The nanobody in these trials covers a mixed surface on HrpV, a type III secretion protein from Pseudomonas. Part of that surface is a helix bearing arginines and hydrophobic side chains, and the rest is a strand and nearby loops. All structures and binding outcomes here are computer predictions, with nothing measured in a lab.

The target sequence: MEKHAFYTQLLAGQAATWSIAEGVCFASCREHLEWGMALRIQRGVLTREQTRQILARRFTDAERYQNYLLSLDPRCGFAIWHALPTLSESVKSLDGIQQQQLVLAGLESLTE

The starting nanobody: EVQLVESGGGLVQAGGSLRLSCVASGISIADNLMAWYRQPPGNERDWVATIFDEYTVYADSVKGRFTVSRDNAKNTLYLQMNSLEPEDTATYYCWDYDNDIWGQGTLVTVSS

Residues are numbered sequentially along each chain, without an antibody numbering scheme. Every substitution is made in the binder and compared with the baseline, the best design up to that point.

Does p.Phe52Leu gain or lose predicted affinity for HrpV? It gains, and becomes the baseline. In the binder's CDR2 loop, Phe52 lies against Arg48, Thr51, Arg52 and Leu55 of the target helix. Leucine keeps only Arg52 and Leu55 in this model, so the contacts don't explain the gain. A smaller, flexible hydrophobic group may simply settle more comfortably here.

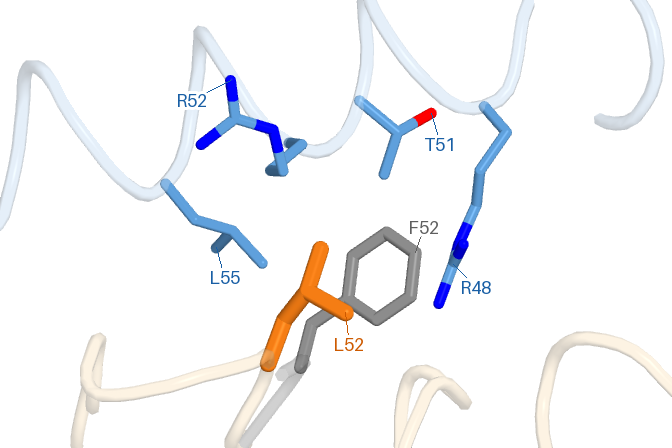
The p.Phe52Leu substitution beside target Arg48, Thr51, Arg52 and Leu55, with the old side chain gray, the new one orange and target residues blue. Here and below, any dashes link polar atoms that lie close in one sampled model; the description keeps to bonds found in a majority of the models.

What is the predicted verdict on p.Tyr55Ala: tighter, looser or the same? Looser, so tyrosine stays. This CDR2 ring spans the target's Leu55, Ala56 and Phe59, whereas alanine reaches only Leu55. The binder's Asp31 also moves its backbone hydrogen bond from target Arg48 to Arg52, but the likelier cost is leaving a hydrophobic patch uncovered.

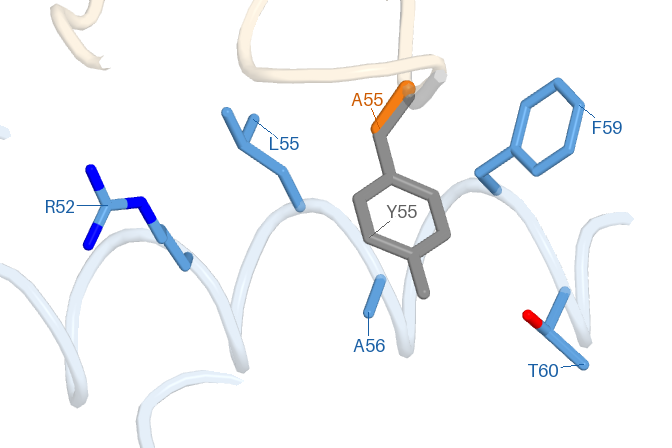
The p.Tyr55Ala substitution with target Arg52, Leu55, Ala56 and Phe59.

What happens to modelled affinity when p.Ala30Ser, p.Tyr55Phe and p.Tyr97Ala arrive together? It rises, and all three carry forward. Position 30 in CDR1 has no steady contact either way. Phe55 keeps the tyrosine's partners and adds target Arg52. In CDR3, Tyr97 lies against the target's Arg43 and Leu72, with a backbone hydrogen bond to Arg43, while Ala97 meets Pro74 instead.

The whole binder shifts. Its Leu33 and Ala35 settle onto target Pro74, and its framework Tyr37 trades a hydrogen bond to the Leu72 backbone for one to Asp73. This trial alone cannot assign the credit to any one substitution.

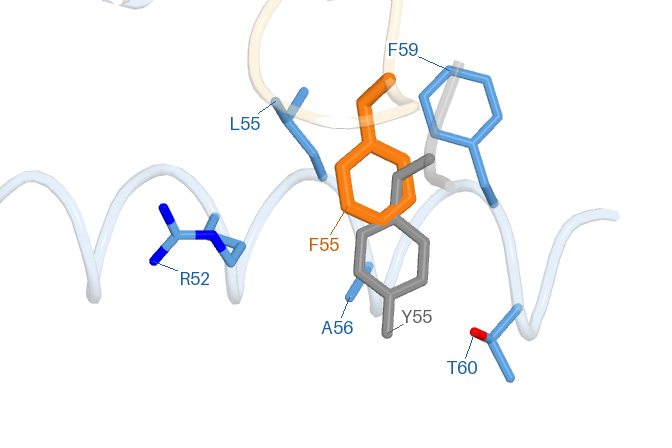
The p.Tyr55Phe substitution with target Arg52, Leu55, Ala56 and Phe59.

Is p.Asp100Glu expected to make the binder less effective? No, more effective, and it joins the baseline. Asp100 in CDR3 has no steady partner, while the longer glutamate just grazes the target's Arg43. Bringing a negative charge nearer that arginine plausibly helps, though the contact is thin evidence, and the binder's Arg45 loses a backbone hydrogen bond to target Arg75.

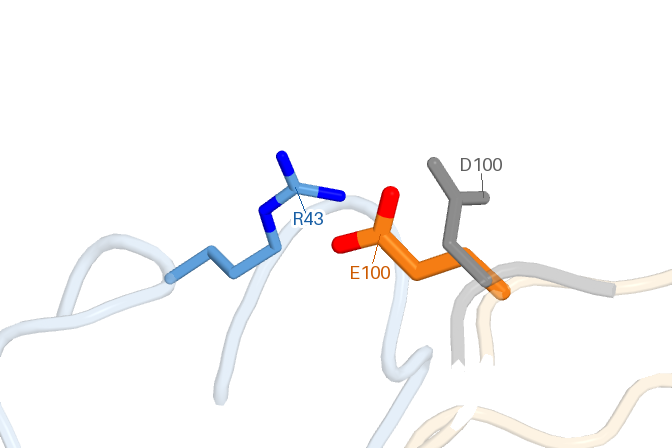
The p.Asp100Glu substitution with target Arg43.

What does p.Ala97Tyr do to computed affinity? It lowers it sharply, and alanine stays. Ala97 only brushes the target's Pro74, while the restored tyrosine rests on Arg43 and hydrogen-bonds to it. But the pose shifts: the binder's Leu33 and Ala35 leave Pro74, and its Tyr37 lets go of Asp73. The large ring seems to win local contacts at the expense of a better overall fit.

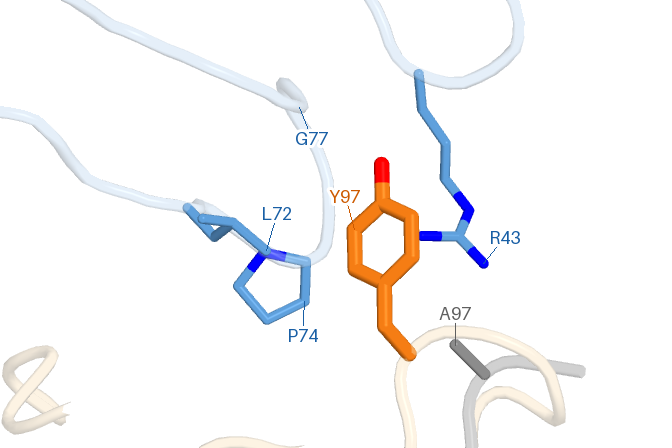
The p.Ala97Tyr substitution with target Arg43, Leu72 and Pro74.

Briefly, how do p.Ala35Leu, p.Thr56Ser and p.Val57Tyr together affect predicted binding? They impair it severely and are dropped. In the baseline, Ala35 at the end of CDR1 sits on target Pro74. In CDR2, Thr56 skims target Phe59, and Val57 meets Leu70 and Ser71. The variant has no reliable pose from which to read contacts. Crowding at 35 or 57 is plausible, but the blame can't be divided.

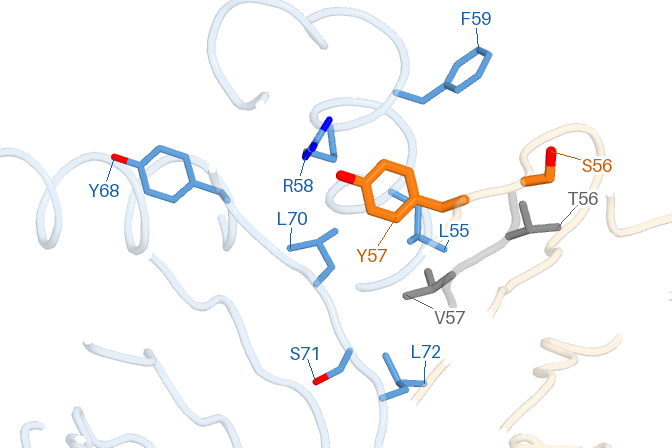
The p.Val57Tyr and p.Thr56Ser substitutions with target Phe59, Leu70 and Ser71 among their neighbors.

Does the p.Leu52Ile variant gain or lose affinity in the model? It loses, so leucine remains. In the current baseline, Leu52 touches the target's Arg48, Thr51, Arg52 and Leu55, and isoleucine retains only Arg48. The two side chains are isomers, which points to shape: branching next to the backbone probably keeps isoleucine from lying along the helix.

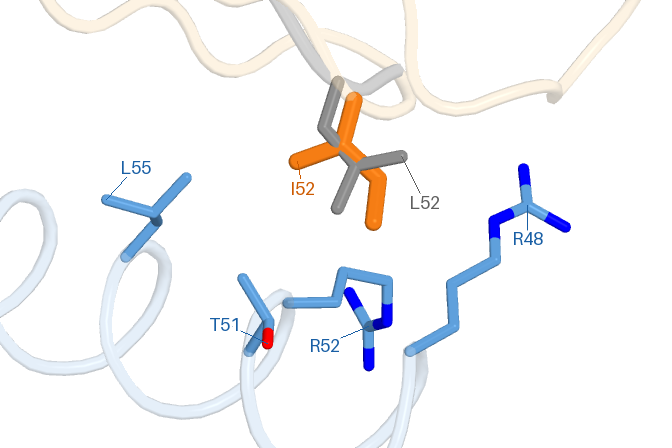
The p.Leu52Ile substitution with target Arg48, Thr51, Arg52 and Leu55.

Is predicted binding tighter, looser or the same with p.Phe55Val? Looser, and phenylalanine is kept. Valine still touches the target's Leu55 and Phe59 but misses Arg52 and Ala56. As with alanine, being hydrophobic appears insufficient without the breadth of a ring.

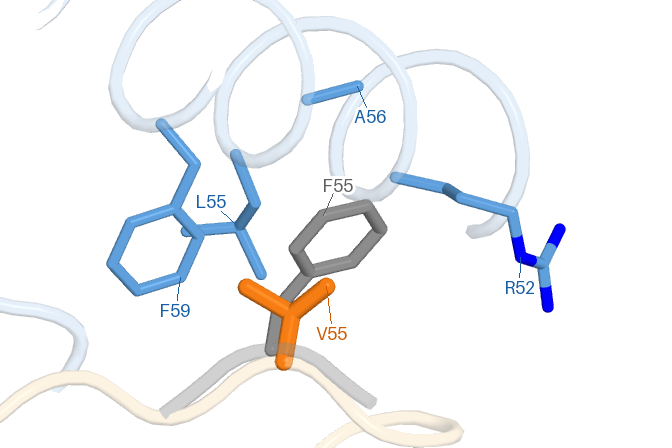
The p.Phe55Val substitution with target Arg52, Leu55, Ala56 and Phe59.

What happens to expected affinity when p.Ala35Val is introduced? It falls, leaving the baseline unchanged. Both residues contact the target's Pro74. With valine, however, the binder's Tyr37 loses a hydrogen bond to the backbone of target Arg75, and its Val57 loses touch with Ser71. The added bulk may prop the surfaces apart.

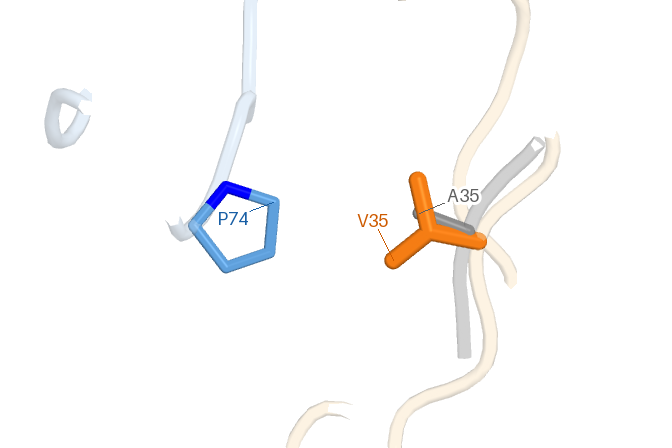
The p.Ala35Val substitution with target Pro74.

Does p.Phe55Glu render the binder less effective in the prediction? Yes, much less, and it is discarded. Of the ring's partners on the target, glutamate keeps Leu55 and gives up Arg52, Ala56 and Phe59. No salt bridge to Arg52 forms in return. A carboxylate gives up water reluctantly, which probably makes it a poor cover for this greasy patch.

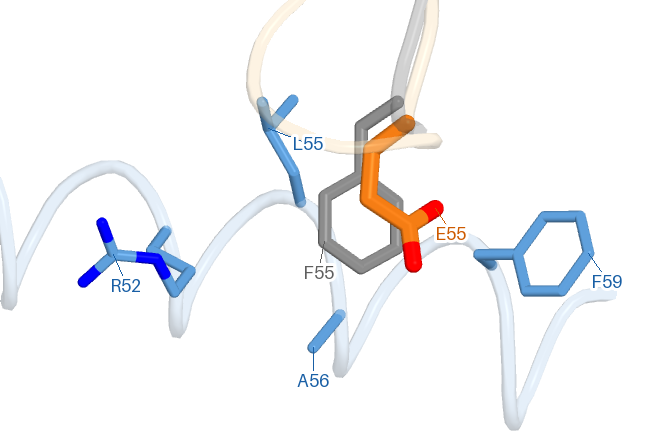
The p.Phe55Glu substitution with target Arg52, Leu55, Ala56 and Phe59.

What does combining p.Phe55Tyr, p.Val57Ile and p.Ala97Tyr do to modelled affinity? It lowers it greatly, and none is kept. Tyr55 has the same partners as phenylalanine. Ile57 keeps target Leu70, drops Ser71 and adds Leu55 and Arg58. Tyr97 leaves Pro74 for the target's Arg43 and Leu72, and the binder again slides out of its contacts with Pro74 and Asp73. Since p.Ala97Tyr causes a similar shift alone, it is the main suspect, and the other two remain unjudged.

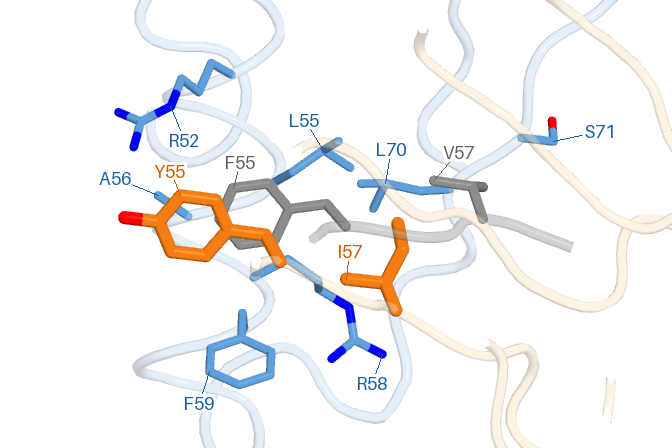
The p.Phe55Tyr and p.Val57Ile substitutions with target Leu55, Arg58, Phe59 and Leu70 among their neighbors.

In short, what do p.Asp31Trp, p.Asn32Leu and p.Leu33Met mean for predicted binding? They improve it, and this CDR1 trio enters the baseline. The local contacts stay the same. Position 31 hydrogen-bonds to target Arg48 through its backbone, which needs no particular side chain, while 32 grazes Arg48 and 33 rests on Pro74. Elsewhere, the binder's framework Asp60 gains a hydrogen bond to the backbone of target His32. The contacts leave the gain largely unexplained, and no single substitution can claim it.

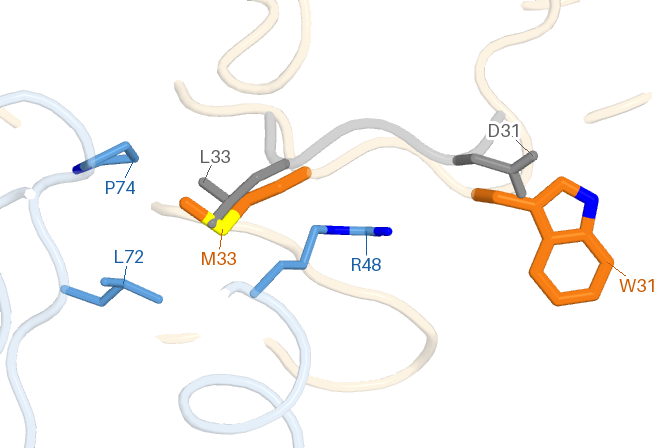
The p.Leu33Met and p.Asp31Trp substitutions with target Arg48, Leu72 and Pro74.

With this CDR1 in place, does p.Ala97Tyr gain or lose computed affinity? It loses heavily, so Ala97 stays. Alanine sits against the target's Pro74, whereas tyrosine makes only glancing contact with Arg43. The binder shifts, its Met33 and Ala35 leaving Pro74 and its Tyr37 releasing Asp73. Seeing this on a different background strengthens the inference that the pose needs a small residue at 97.

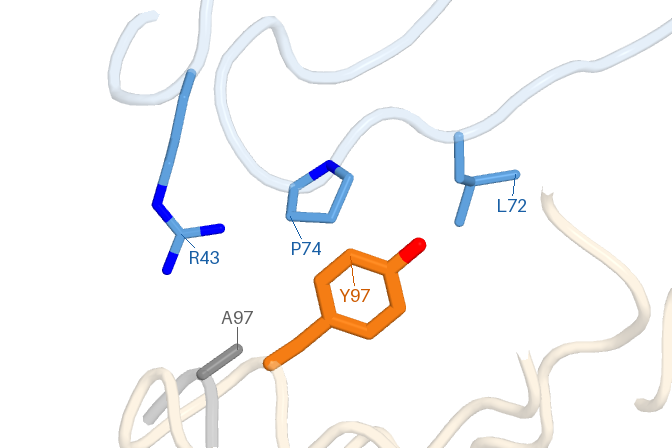
The p.Ala97Tyr substitution with target Arg43, Leu72 and Pro74.

What is the model's verdict on p.Thr50Ile: tighter, looser or the same? Far looser, and threonine is retained. Thr50 in CDR2 both lies against the target's Leu72 and hydrogen-bonds to its backbone. Isoleucine is larger and has no hydroxyl, so it could crowd the strand or leave a backbone group without a partner. Both ideas are tentative, because the variant yields no trustworthy pose.

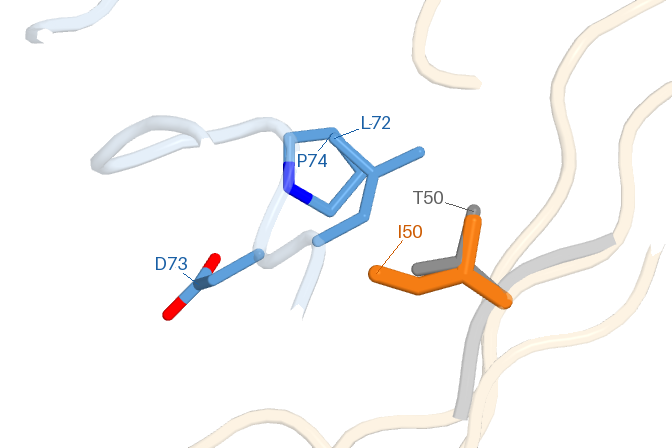
The p.Thr50Ile variant laid onto the baseline's pose, with target Leu72, Asp73 and Pro74.

What happens to predicted affinity with p.Val57Arg? It falls steeply, and valine stays. Val57 nestles against the target's Leu55, Leu70 and Ser71. Arginine keeps those leucines and reaches Leu72, but it brings a positive charge close to target Arg58. The binder's Asp60 also loses its hydrogen bond to the His32 backbone. Repulsion in a largely hydrophobic spot is a likely cause.

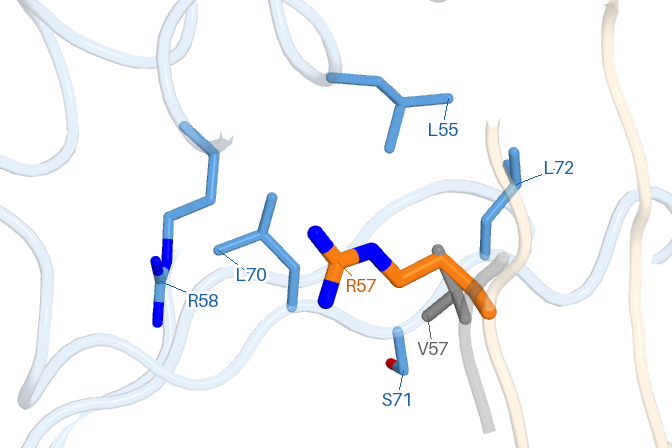
The p.Val57Arg substitution with target Leu55, Arg58, Leu70, Ser71 and Leu72.

Is the binder expected to be less effective with p.Ser28Asp? No, about equally effective, so the baseline keeps serine. Neither residue at this CDR1 position makes steady contact with HrpV. An extra negative charge seems to offer little when it is out of reach of the target's arginines.

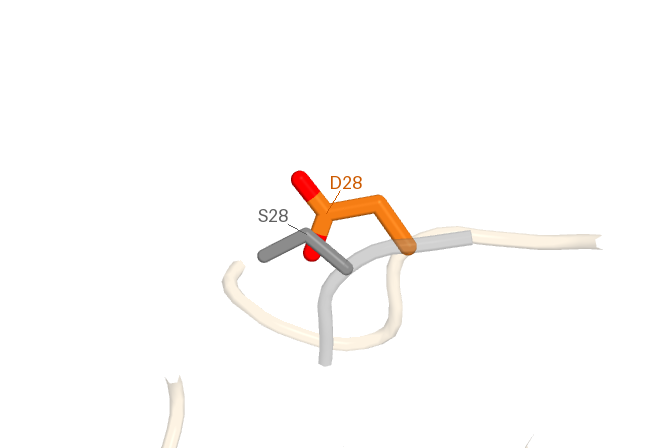
The p.Ser28Asp substitution, with no target residue close enough to draw.

What do p.Val57Trp, p.Asp98Gln and p.Glu100Val together do to modelled affinity? They lower it drastically, and all are rejected. In the baseline, the binder's Asp98 in CDR3 forms a salt bridge with target Arg48, and its Glu100 forms one with Arg43. The variant removes both charges and puts a bulky ring where valine meets the target's Leu55, Leu70 and Ser71. Any of these could hurt, and no dependable pose emerges to tell them apart.

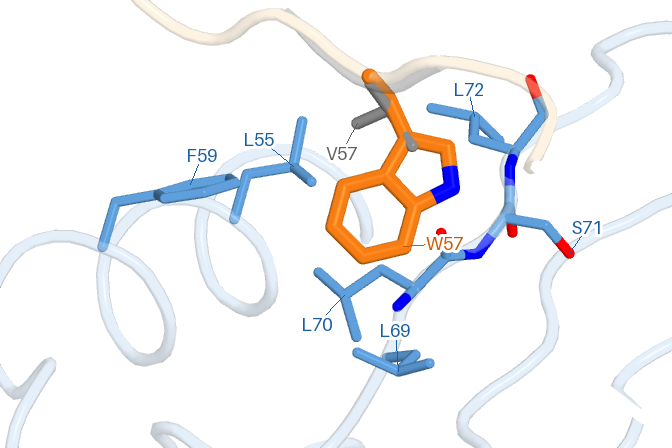
The p.Val57Trp substitution, in the variant laid onto the baseline's pose, with target Leu55, Leu70 and Ser71 among its neighbors.

Briefly, what is the predicted effect of p.Ser30Ala, p.Phe55Tyr and p.Glu100Asp on binding? They impair it, and the baseline stands. Position 30 still has no steady partner, and Tyr55 keeps the ring's contacts while adding target Arg52. The shorter Asp100 loses the salt bridge to target Arg43. That fits the earlier gain from p.Asp100Glu alone, although the other substitutions may contribute.

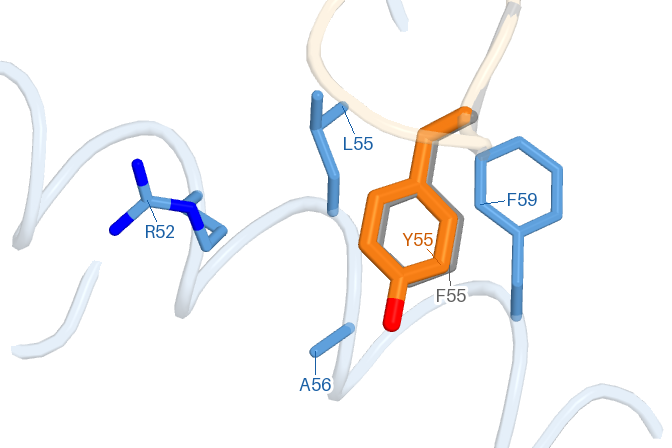
The p.Phe55Tyr substitution with target Arg52, Leu55, Ala56 and Phe59.

The best design overall carries p.Ala30Ser, p.Asp31Trp, p.Asn32Leu, p.Leu33Met, p.Phe52Leu, p.Tyr55Phe, p.Tyr97Ala and p.Asp100Glu. It is predicted to bind far better than the starting nanobody, with a confidently modelled interface.

Its sequence: EVQLVESGGGLVQAGGSLRLSCVASGISISWLMMAWYRQPPGNERDWVATILDEFTVYADSVKGRFTVSRDNAKNTLYLQMNSLEPEDTATYYCWDADNEIWGQGTLVTVSS

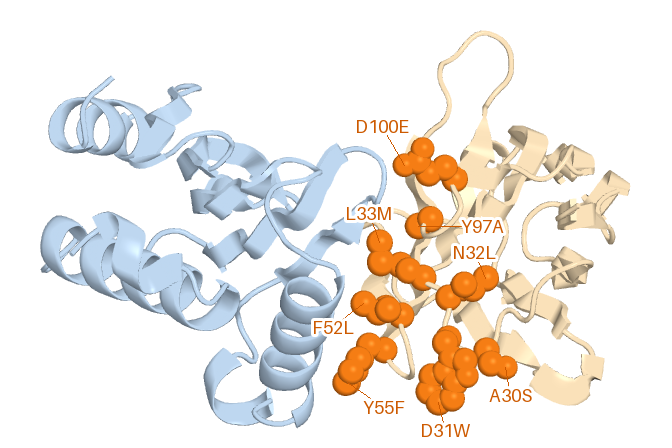
The whole final complex, with the target pale blue, the binder pale orange and side chains that differ from the start shown as orange spheres.

Against the HrpV helix, the predictions favor well-shaped hydrophobic side chains from CDR2: leucine at binder position 52, and an aromatic ring at 55 to cover the target's Leu55, Ala56 and Phe59. Compact Val57 bridges helix and strand. Around target Pro74, they favor alanine at binder positions 35 and 97, alongside Met33 and Trp95.

Polar contacts complete the modelled interface. The binder's Thr50 and Trp47 hydrogen-bond to the backbone of target Leu72, and its Tyr37 bonds to Asp73 and the Arg75 backbone. Acidic CDR3 residues meet the target's arginines, with Asp98 pairing with Arg48 and the longer Glu100 reaching Arg43.

The predictions argue against isoleucine at binder position 50 or 52, a small or acidic residue at 55, and positive charge at 57. They also disfavor extra bulk at 35 and tyrosine at 97, where a larger side chain appears to disturb how the rest of the nanobody sits on HrpV.